Mutations in a Minibinder Against an FeoA-like Domain Protein

Target, the bacterial ferrous iron transporter FeoA-like domain-containing protein: MQAINLTDLKHGKDAQILEISKTLPGVQEKLIAMGILPGKTISLLHSFPSYVFQIGHSRFAVDHEIASAISIKMLEI
Binder, an 86-residue minibinder, as it stands at the start: SEEEERIEIEAELAGVRVRLEGRSGGRVIIYLIKERERRRLTRRDRREIVRRLRRRIEELPEERRERLYEALEIAREMLEEIIEAQ

The predicted pose of the binder on its target:
Amino acid sequence: MQAINLTDLKHGKDAQILEISKTLPGVQEKLIAMGILPGKTISLLHSFPSYVFQIGHSRFAVDHEIASAISIKMLEI
Amino acid sequence: SEEEERIEIEAELAGVRVRLEGRSGGRVIIYLIKERERRRLTRRDRREIVRRLRRRIEELPEERRERLYEALEIAREMLEEIIEAQ
């Protein structure tokens, strides 16, 4: 499995968030506060011009740098 | 670490909430659009949401506006995508 963060997720696949990187100052805390948490299922809707993804009933758009901070595990049904 | 550089603006209409967050000197722009299942979002609703957010941006110091205008355009596109998918 080569998928390691949100920028690697492909359309039609669901992933589980493993962790949020601490390398970008202040980003981890903000993402957590918005409900982007380890254990959540994430679906990528599209990646240009921003990474737009869905968790539950909410949609988010982040740039590439933030998307790279979201570590994931691919889900297979 | 400069907390005065964090800006957060929000509008809610027709069961959809849009939040834009900008950070001075930062490259973090976080958007949240929440959709309630039984509500139809119209283009009139999108126009009103965008107008409210733009007004909030215009109340900010000029040097903080550019990032939020970029975020607003992305949010506008996300709203249009929701409308088209209904």

The structures here are predicted, and the calls of stronger or weaker binding come from scoring those predicted interfaces, not from measurement. Whether any of these designs really binds is unknown.

The site on the target combines a helix, carrying Lys30 and Met34, with a strand running through Arg59, Phe60 and Ala61. Ile66, His57, His46 and Val52 lie around them. The starting binder meets this surface mainly with its third strand and its second helix. In the strand, Tyr31, Ile33 and Glu35 form backbone hydrogen bonds with the target's Ala61, Arg59 and His57, while Ile30 and Leu32 reach Met34. In the helix, Met78 covers Val52, Arg59, Phe60 and Ala61, and Glu81 hydrogen-bonds to His46. On strand 2, the binder's Glu21 forms a salt bridge with the target's Lys30, but Arg6 and Arg23 place like charge near that same lysine.

Each mutant below is made from the running best, which at first is the starting design.

1. The first mutant carries K34M, E35Q, E77N and E81R. For this variant, the predicted strength of binding shrinks by a large margin, and the starting design remains the running best. Before the change, Glu81 hydrogen-bonds to the target's His46, Glu35 pairs with His57 through its backbone, and Lys34 and Glu77 make only marginal contacts. Afterwards the model gives no reliable placement, so no new contacts can be read. Replacing acidic Glu81 with basic arginine may cost the His46 contact, but with four mutations together the blame can't be assigned.

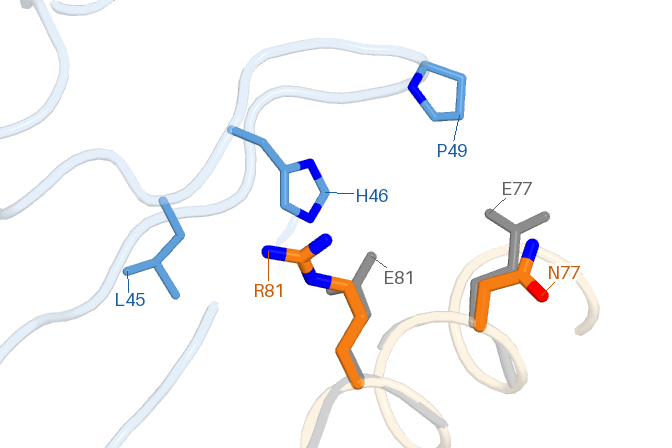
E81R and E77N laid onto the earlier design's pose, near target residues Leu45, His46 and Pro49, with old side chains gray, new ones orange and target residues blue. In every panel, a dashed line is a polar contact in that particular model; the discussion ignores those that don't recur across predictions.

2. The next mutant has one mutation, M78P, in helix 2. Introduced into the binder, M78P gives a predicted affinity that is badly compromised, and the running best is unchanged. Met78 lies across the target's Val52, Arg59, Phe60 and Ala61, a largely greasy patch that suits its long, flexible, nonpolar side chain. The model can't place the proline version with confidence. Proline is a poor fit inside a helix and is also smaller than methionine, so both the helix and the patch contact probably suffer.

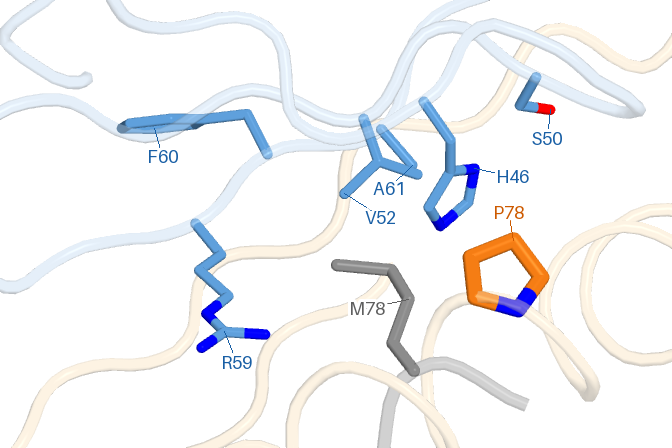
M78P laid onto the earlier design's pose, with target residues His46, Ser50, Val52, Arg59, Phe60 and Ala61.

3. This mutant carries L32Y, in the middle of strand 3. When L32Y is introduced into the running best, predicted binding to the target declines plainly, and the mutation is dropped. Leu32 rests against the target's Met34 and Phe60. Tyr32 makes only glancing contact with Met34, Ser58 and Arg59, and its contact with Phe60 is gone. A likely reason is size: the bulkier, partly polar ring doesn't settle where leucine did.

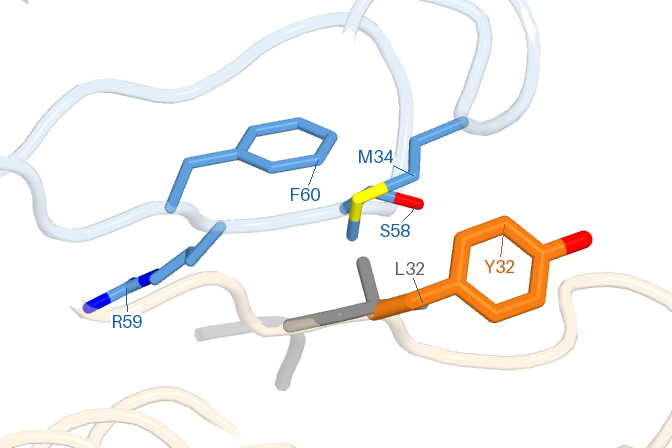
L32Y, with target residues Met34, Ser58, Arg59 and Phe60.

4. The mutation here is Y31Q, next door on strand 3. Y31Q vs. the running best, on predicted binding: a plain advantage to the variant, which becomes the new running best. Tyr31 had its side chain against the target's Ala61 and a backbone hydrogen bond to the same residue. Gln31 lies against Met34 and Phe60 instead, and the backbone bond to Ala61 now comes from the binder's Ile30, so the strand has slipped by one residue. Arg27 gains a salt bridge with the target's Asp63, and Ile29 reaches Lys30, while Glu21 loses its salt bridge with Lys30. The new pairing of opposite charges at Asp63 may account for part of the gain.

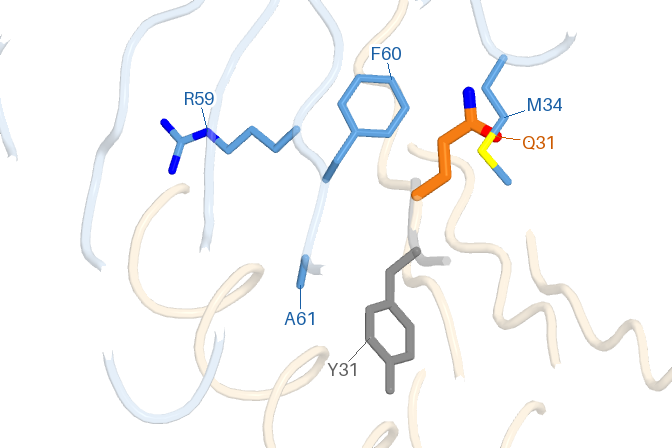
Y31Q, with target residues Met34, Arg59, Phe60 and Ala61.

5. This mutant has I30V, at the residue now paired with the target's Ala61. After I30V, the binder is predicted to bind more loosely, a plain loss, and Ile30 stays. Both side chains touch Ala61, and both residues keep the backbone hydrogen bond. The differences appear around them: the binder's Ile29 loses Lys30 and Met78 loses Val52, although Glu21 regains its salt bridge with Lys30. Valine is one carbon smaller than isoleucine, and that may leave the neighboring contacts less well supported.

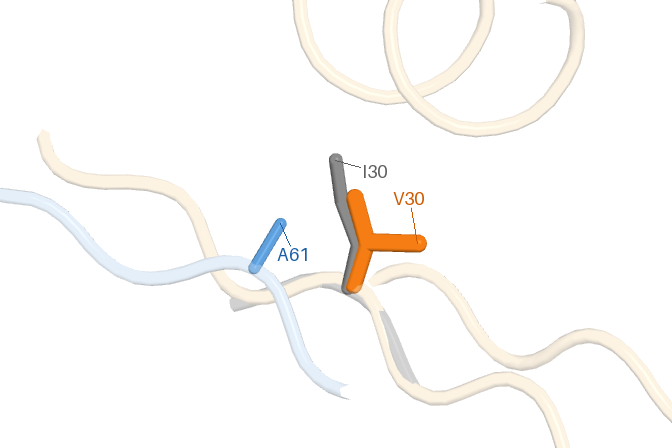
I30V, with target residue Ala61.

6. Here the mutation is K34R, toward the end of strand 3. For the K34R variant, the predicted strength of binding persists, so the running best stays as it is. Residue 34 meets the target's His57 through a backbone hydrogen bond, which a change of side chain leaves intact. Arg34 does bring its positive charge close to the target's Arg59. Elsewhere Glu21 regains its salt bridge with Lys30 and Ile29 loses contact with that lysine, so the gains and losses may roughly cancel.

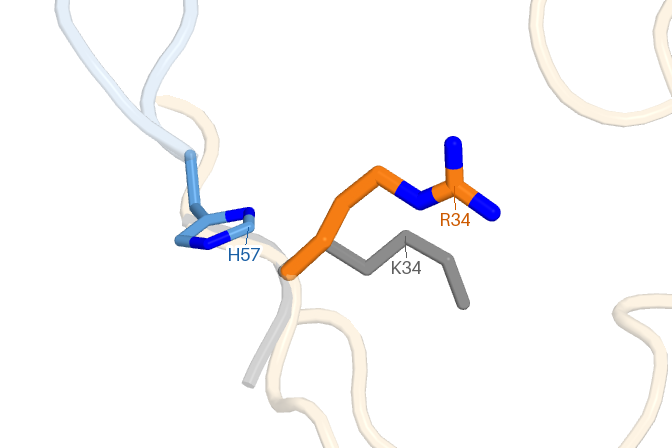
K34R, with target residue His57.

7. This mutant returns to position 32 with L32V. Introduced into the binder, L32V gives a predicted affinity that is plainly improved, and the mutant becomes the running best. The listed contact is the same before and after: a backbone hydrogen bond with the target's Arg59. The contacts therefore don't explain the gain. Valine's branched shape does favor strands, which may help, but that is only a guess.

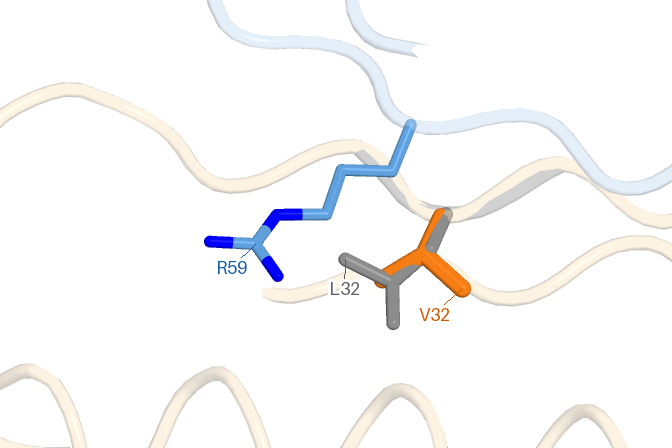
L32V, with target residue Arg59.

8. Four mutations come together in this mutant: E21D, V32L, E81K and I82M. When they are introduced into the running best, predicted binding declines severely, and none is kept. In the running best, Glu21 touches the target's Lys30, Val32 bonds to Arg59 through its backbone, Glu81 hydrogen-bonds to His46, and Ile82 lies on Arg59. The model offers no trustworthy pose for the mutant. E81K reverses a charge at a working contact and is a plausible contributor, but the set can't be untangled.

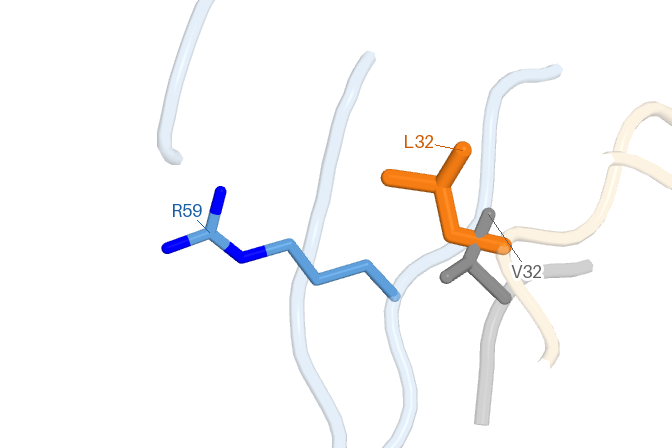
V32L, with target residue Arg59.

9. This mutant combines I29L, V32Q, K34L and M78Y. The four together vs. the running best, on predicted binding: a large advantage to the running best, which is retained. Ile29 is well buried among the target's Lys30, Met34, Val62 and Ile66, and Met78 still covers Val52, Arg59, Phe60 and Ala61. Two of the mutations thus reshape the main nonpolar contacts at once, which may be too much to absorb. The mutant's own contacts can't be read with confidence, and no single mutation can be held responsible.

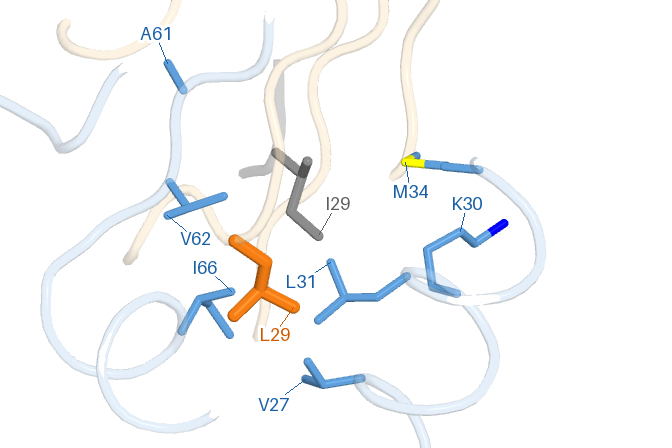
I29L, with target residues Val27, Lys30, Leu31, Met34, Ala61, Val62 and Ile66.

10. The mutation is I30Y, again at the residue facing the target's Ala61. After I30Y, the binder is predicted to bind far more loosely, and Ile30 is kept. Ile30 pairs with Ala61 through its backbone and covers it with its side chain; for the tyrosine version no dependable pose emerges. The aromatic ring is much larger than isoleucine, and there is probably no room for it here.

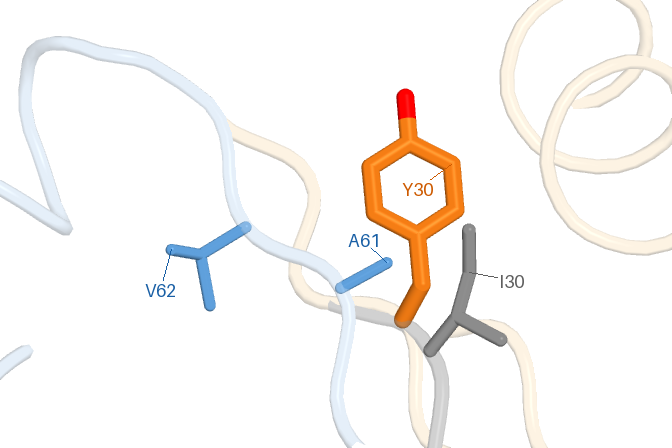
I30Y, with target residues Ala61 and Val62.

11. This mutant carries R23M, on strand 2. For the R23M variant, the predicted strength of binding grows plainly, and it becomes the running best. Arg23 has no steady contact with the target, whereas Met23 lies against Val27 and the side chain of Lys30. Ile29 loses its touch on Lys30 in exchange. Methionine adds nonpolar contact without bringing a second positive charge toward the lysine, which probably explains the benefit.

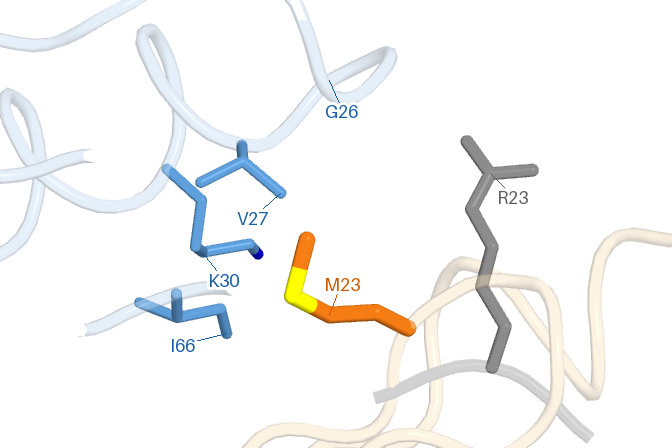
R23M, with target residues Gly26, Val27, Lys30 and Ile66.

12. Four mutations arrive at once: L13A, R27P, I33E and K34R. Introduced together, they give a predicted affinity that is conserved, so the running best stands. Arg27 had salt bridges with the target's Asp63 and Glu65; Pro27 keeps only a contact with Ile66. Met23 also loses Val27 and Lys30, while Glu21 comes to rest on Lys30. Residue 34 keeps its backbone bond to His57, and residues 13 and 33 change little. Losing two charge pairs without an overall drop is surprising, and the contacts don't explain it; one mutation may be masking another.

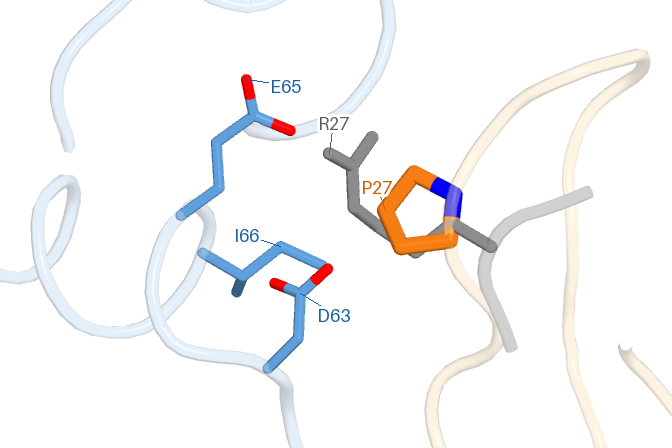
R27P, with target residues Asp63, Glu65 and Ile66.

13. The mutation here is E77D, in helix 2. When E77D is introduced into the running best, predicted binding holds steady, and Glu77 remains. Neither side chain has a steady contact with the target. Aspartate keeps the negative charge and is just one carbon shorter, so little change is to be expected.

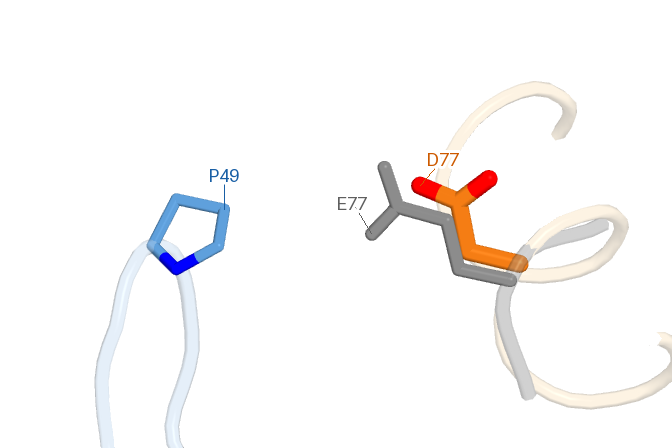
E77D, with target residue Pro49.

14. This mutant has E81Q, one helical turn further along. E81Q vs. the running best, on predicted binding: about a tie, and Glu81 is retained. Glu81 hydrogen-bonds to the target's His46 and forms a salt bridge with Arg59. Gln81 has no charge, so the salt bridge goes, but the hydrogen bond to His46 survives. That bond may be the more important of the two.

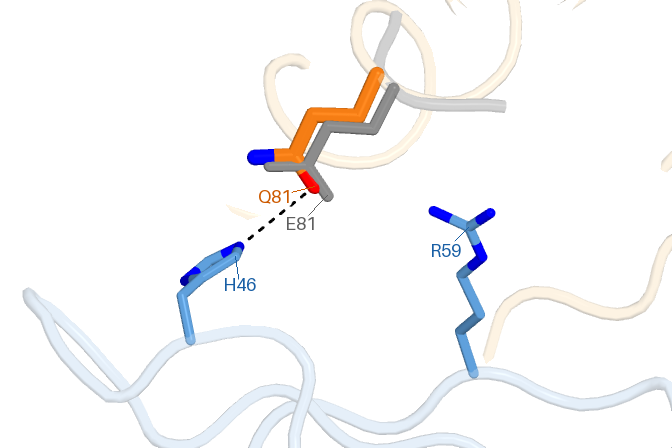
E81Q, with target residues His46 and Arg59.

15. The mutation is E37L, in the loop after strand 3. After E37L, the binder is predicted to bind about as before, and the running best is unchanged. Neither glutamate nor leucine has a steady contact with the target in this pose, so even a switch from charged to nonpolar has little to act on.

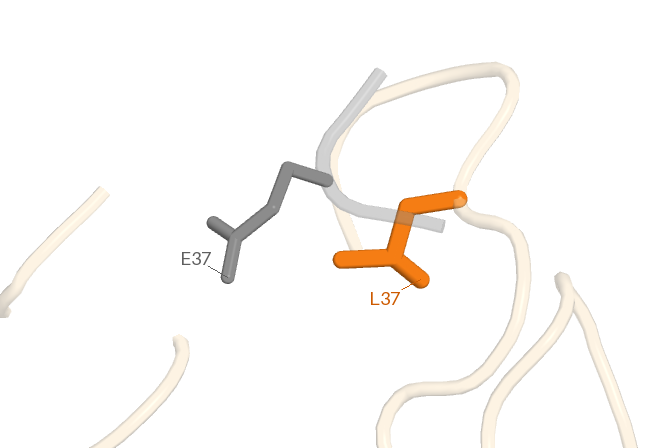
E37L, with the old binder laid onto the new pose and no target residue close enough to be drawn.

16. This mutant combines R6E, I33Q, K34Q and R65Q. For this variant, the predicted strength of binding grows plainly, and it replaces the running best. Arg6 had no steady contact, while Glu6 forms a salt bridge with the target's Lys30. Gln33 makes the same slight contacts with His57 and Ser58 as Ile33 did, Gln34 keeps the backbone bond to His57, and residue 65 touches nothing before or after. Opposite charge at Lys30 is the clearest candidate for the gain, though the four mutations aren't separated.

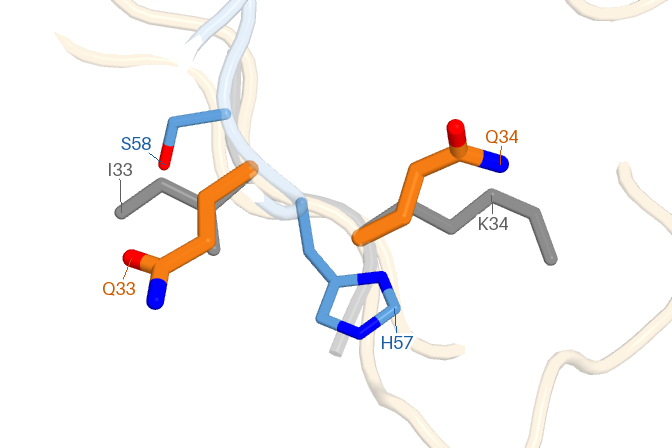
I33Q and K34Q, with target residues His57 and Ser58.

That last mutant is the overall best, predicted to bind far more strongly than the starting design, with a confidently modelled interface: SEEEEEIEIEAELAGVRVRLEGMSGGRVIIQVQQERERRRLTRRDRREIVRRLRRRIEELPEERQERLYEALEIAREMLEEIIEAQ

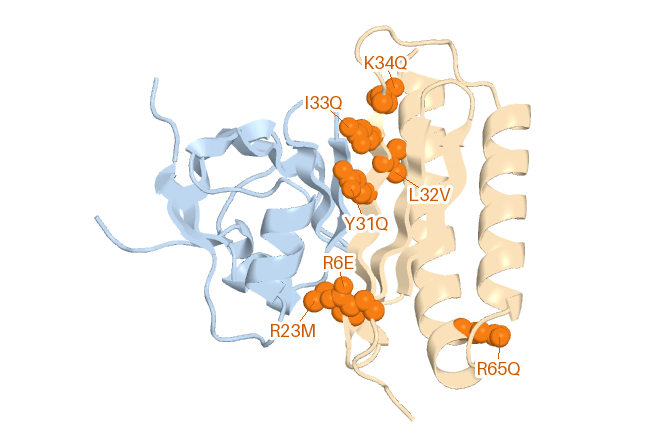
The whole final complex, with the target pale blue, the binder pale orange and the side chains that differ from the start as orange spheres.

What this target wants from a binder

The predictions favor a strand laid along the target's His57 to Ala61 stretch, held by backbone hydrogen bonds from binder residues 30, 32 and 34. Position 30 wants isoleucine: valine is predicted to be weaker and tyrosine much weaker. Position 31 favors glutamine over tyrosine, and position 32 favors valine over leucine, with tyrosine a poor choice in the original strand alignment. Position 34 tolerates lysine or arginine and probably glutamine, since its backbone makes the contact.

The target's Lys30 favors nonpolar or acidic neighbors. Methionine at position 23 helps on its own; glutamate at position 6 probably helps, but it was tested only in a group. Glutamate at position 21 also serves this lysine. In helix 2, keep methionine at 78 over the nonpolar patch, and at 81 keep a residue that can hydrogen-bond to His46, either glutamate or glutamine.

Avoid proline at position 78 and large rings at positions 30 and 32. Be wary of positive charge at position 81, since both attempts sit in groups that fare badly. Arg27 makes attractive charge pairs with Asp63 and Glu65, yet its loss is tolerated in one group, so its value remains uncertain. Positions 37 and 77 seem to matter little.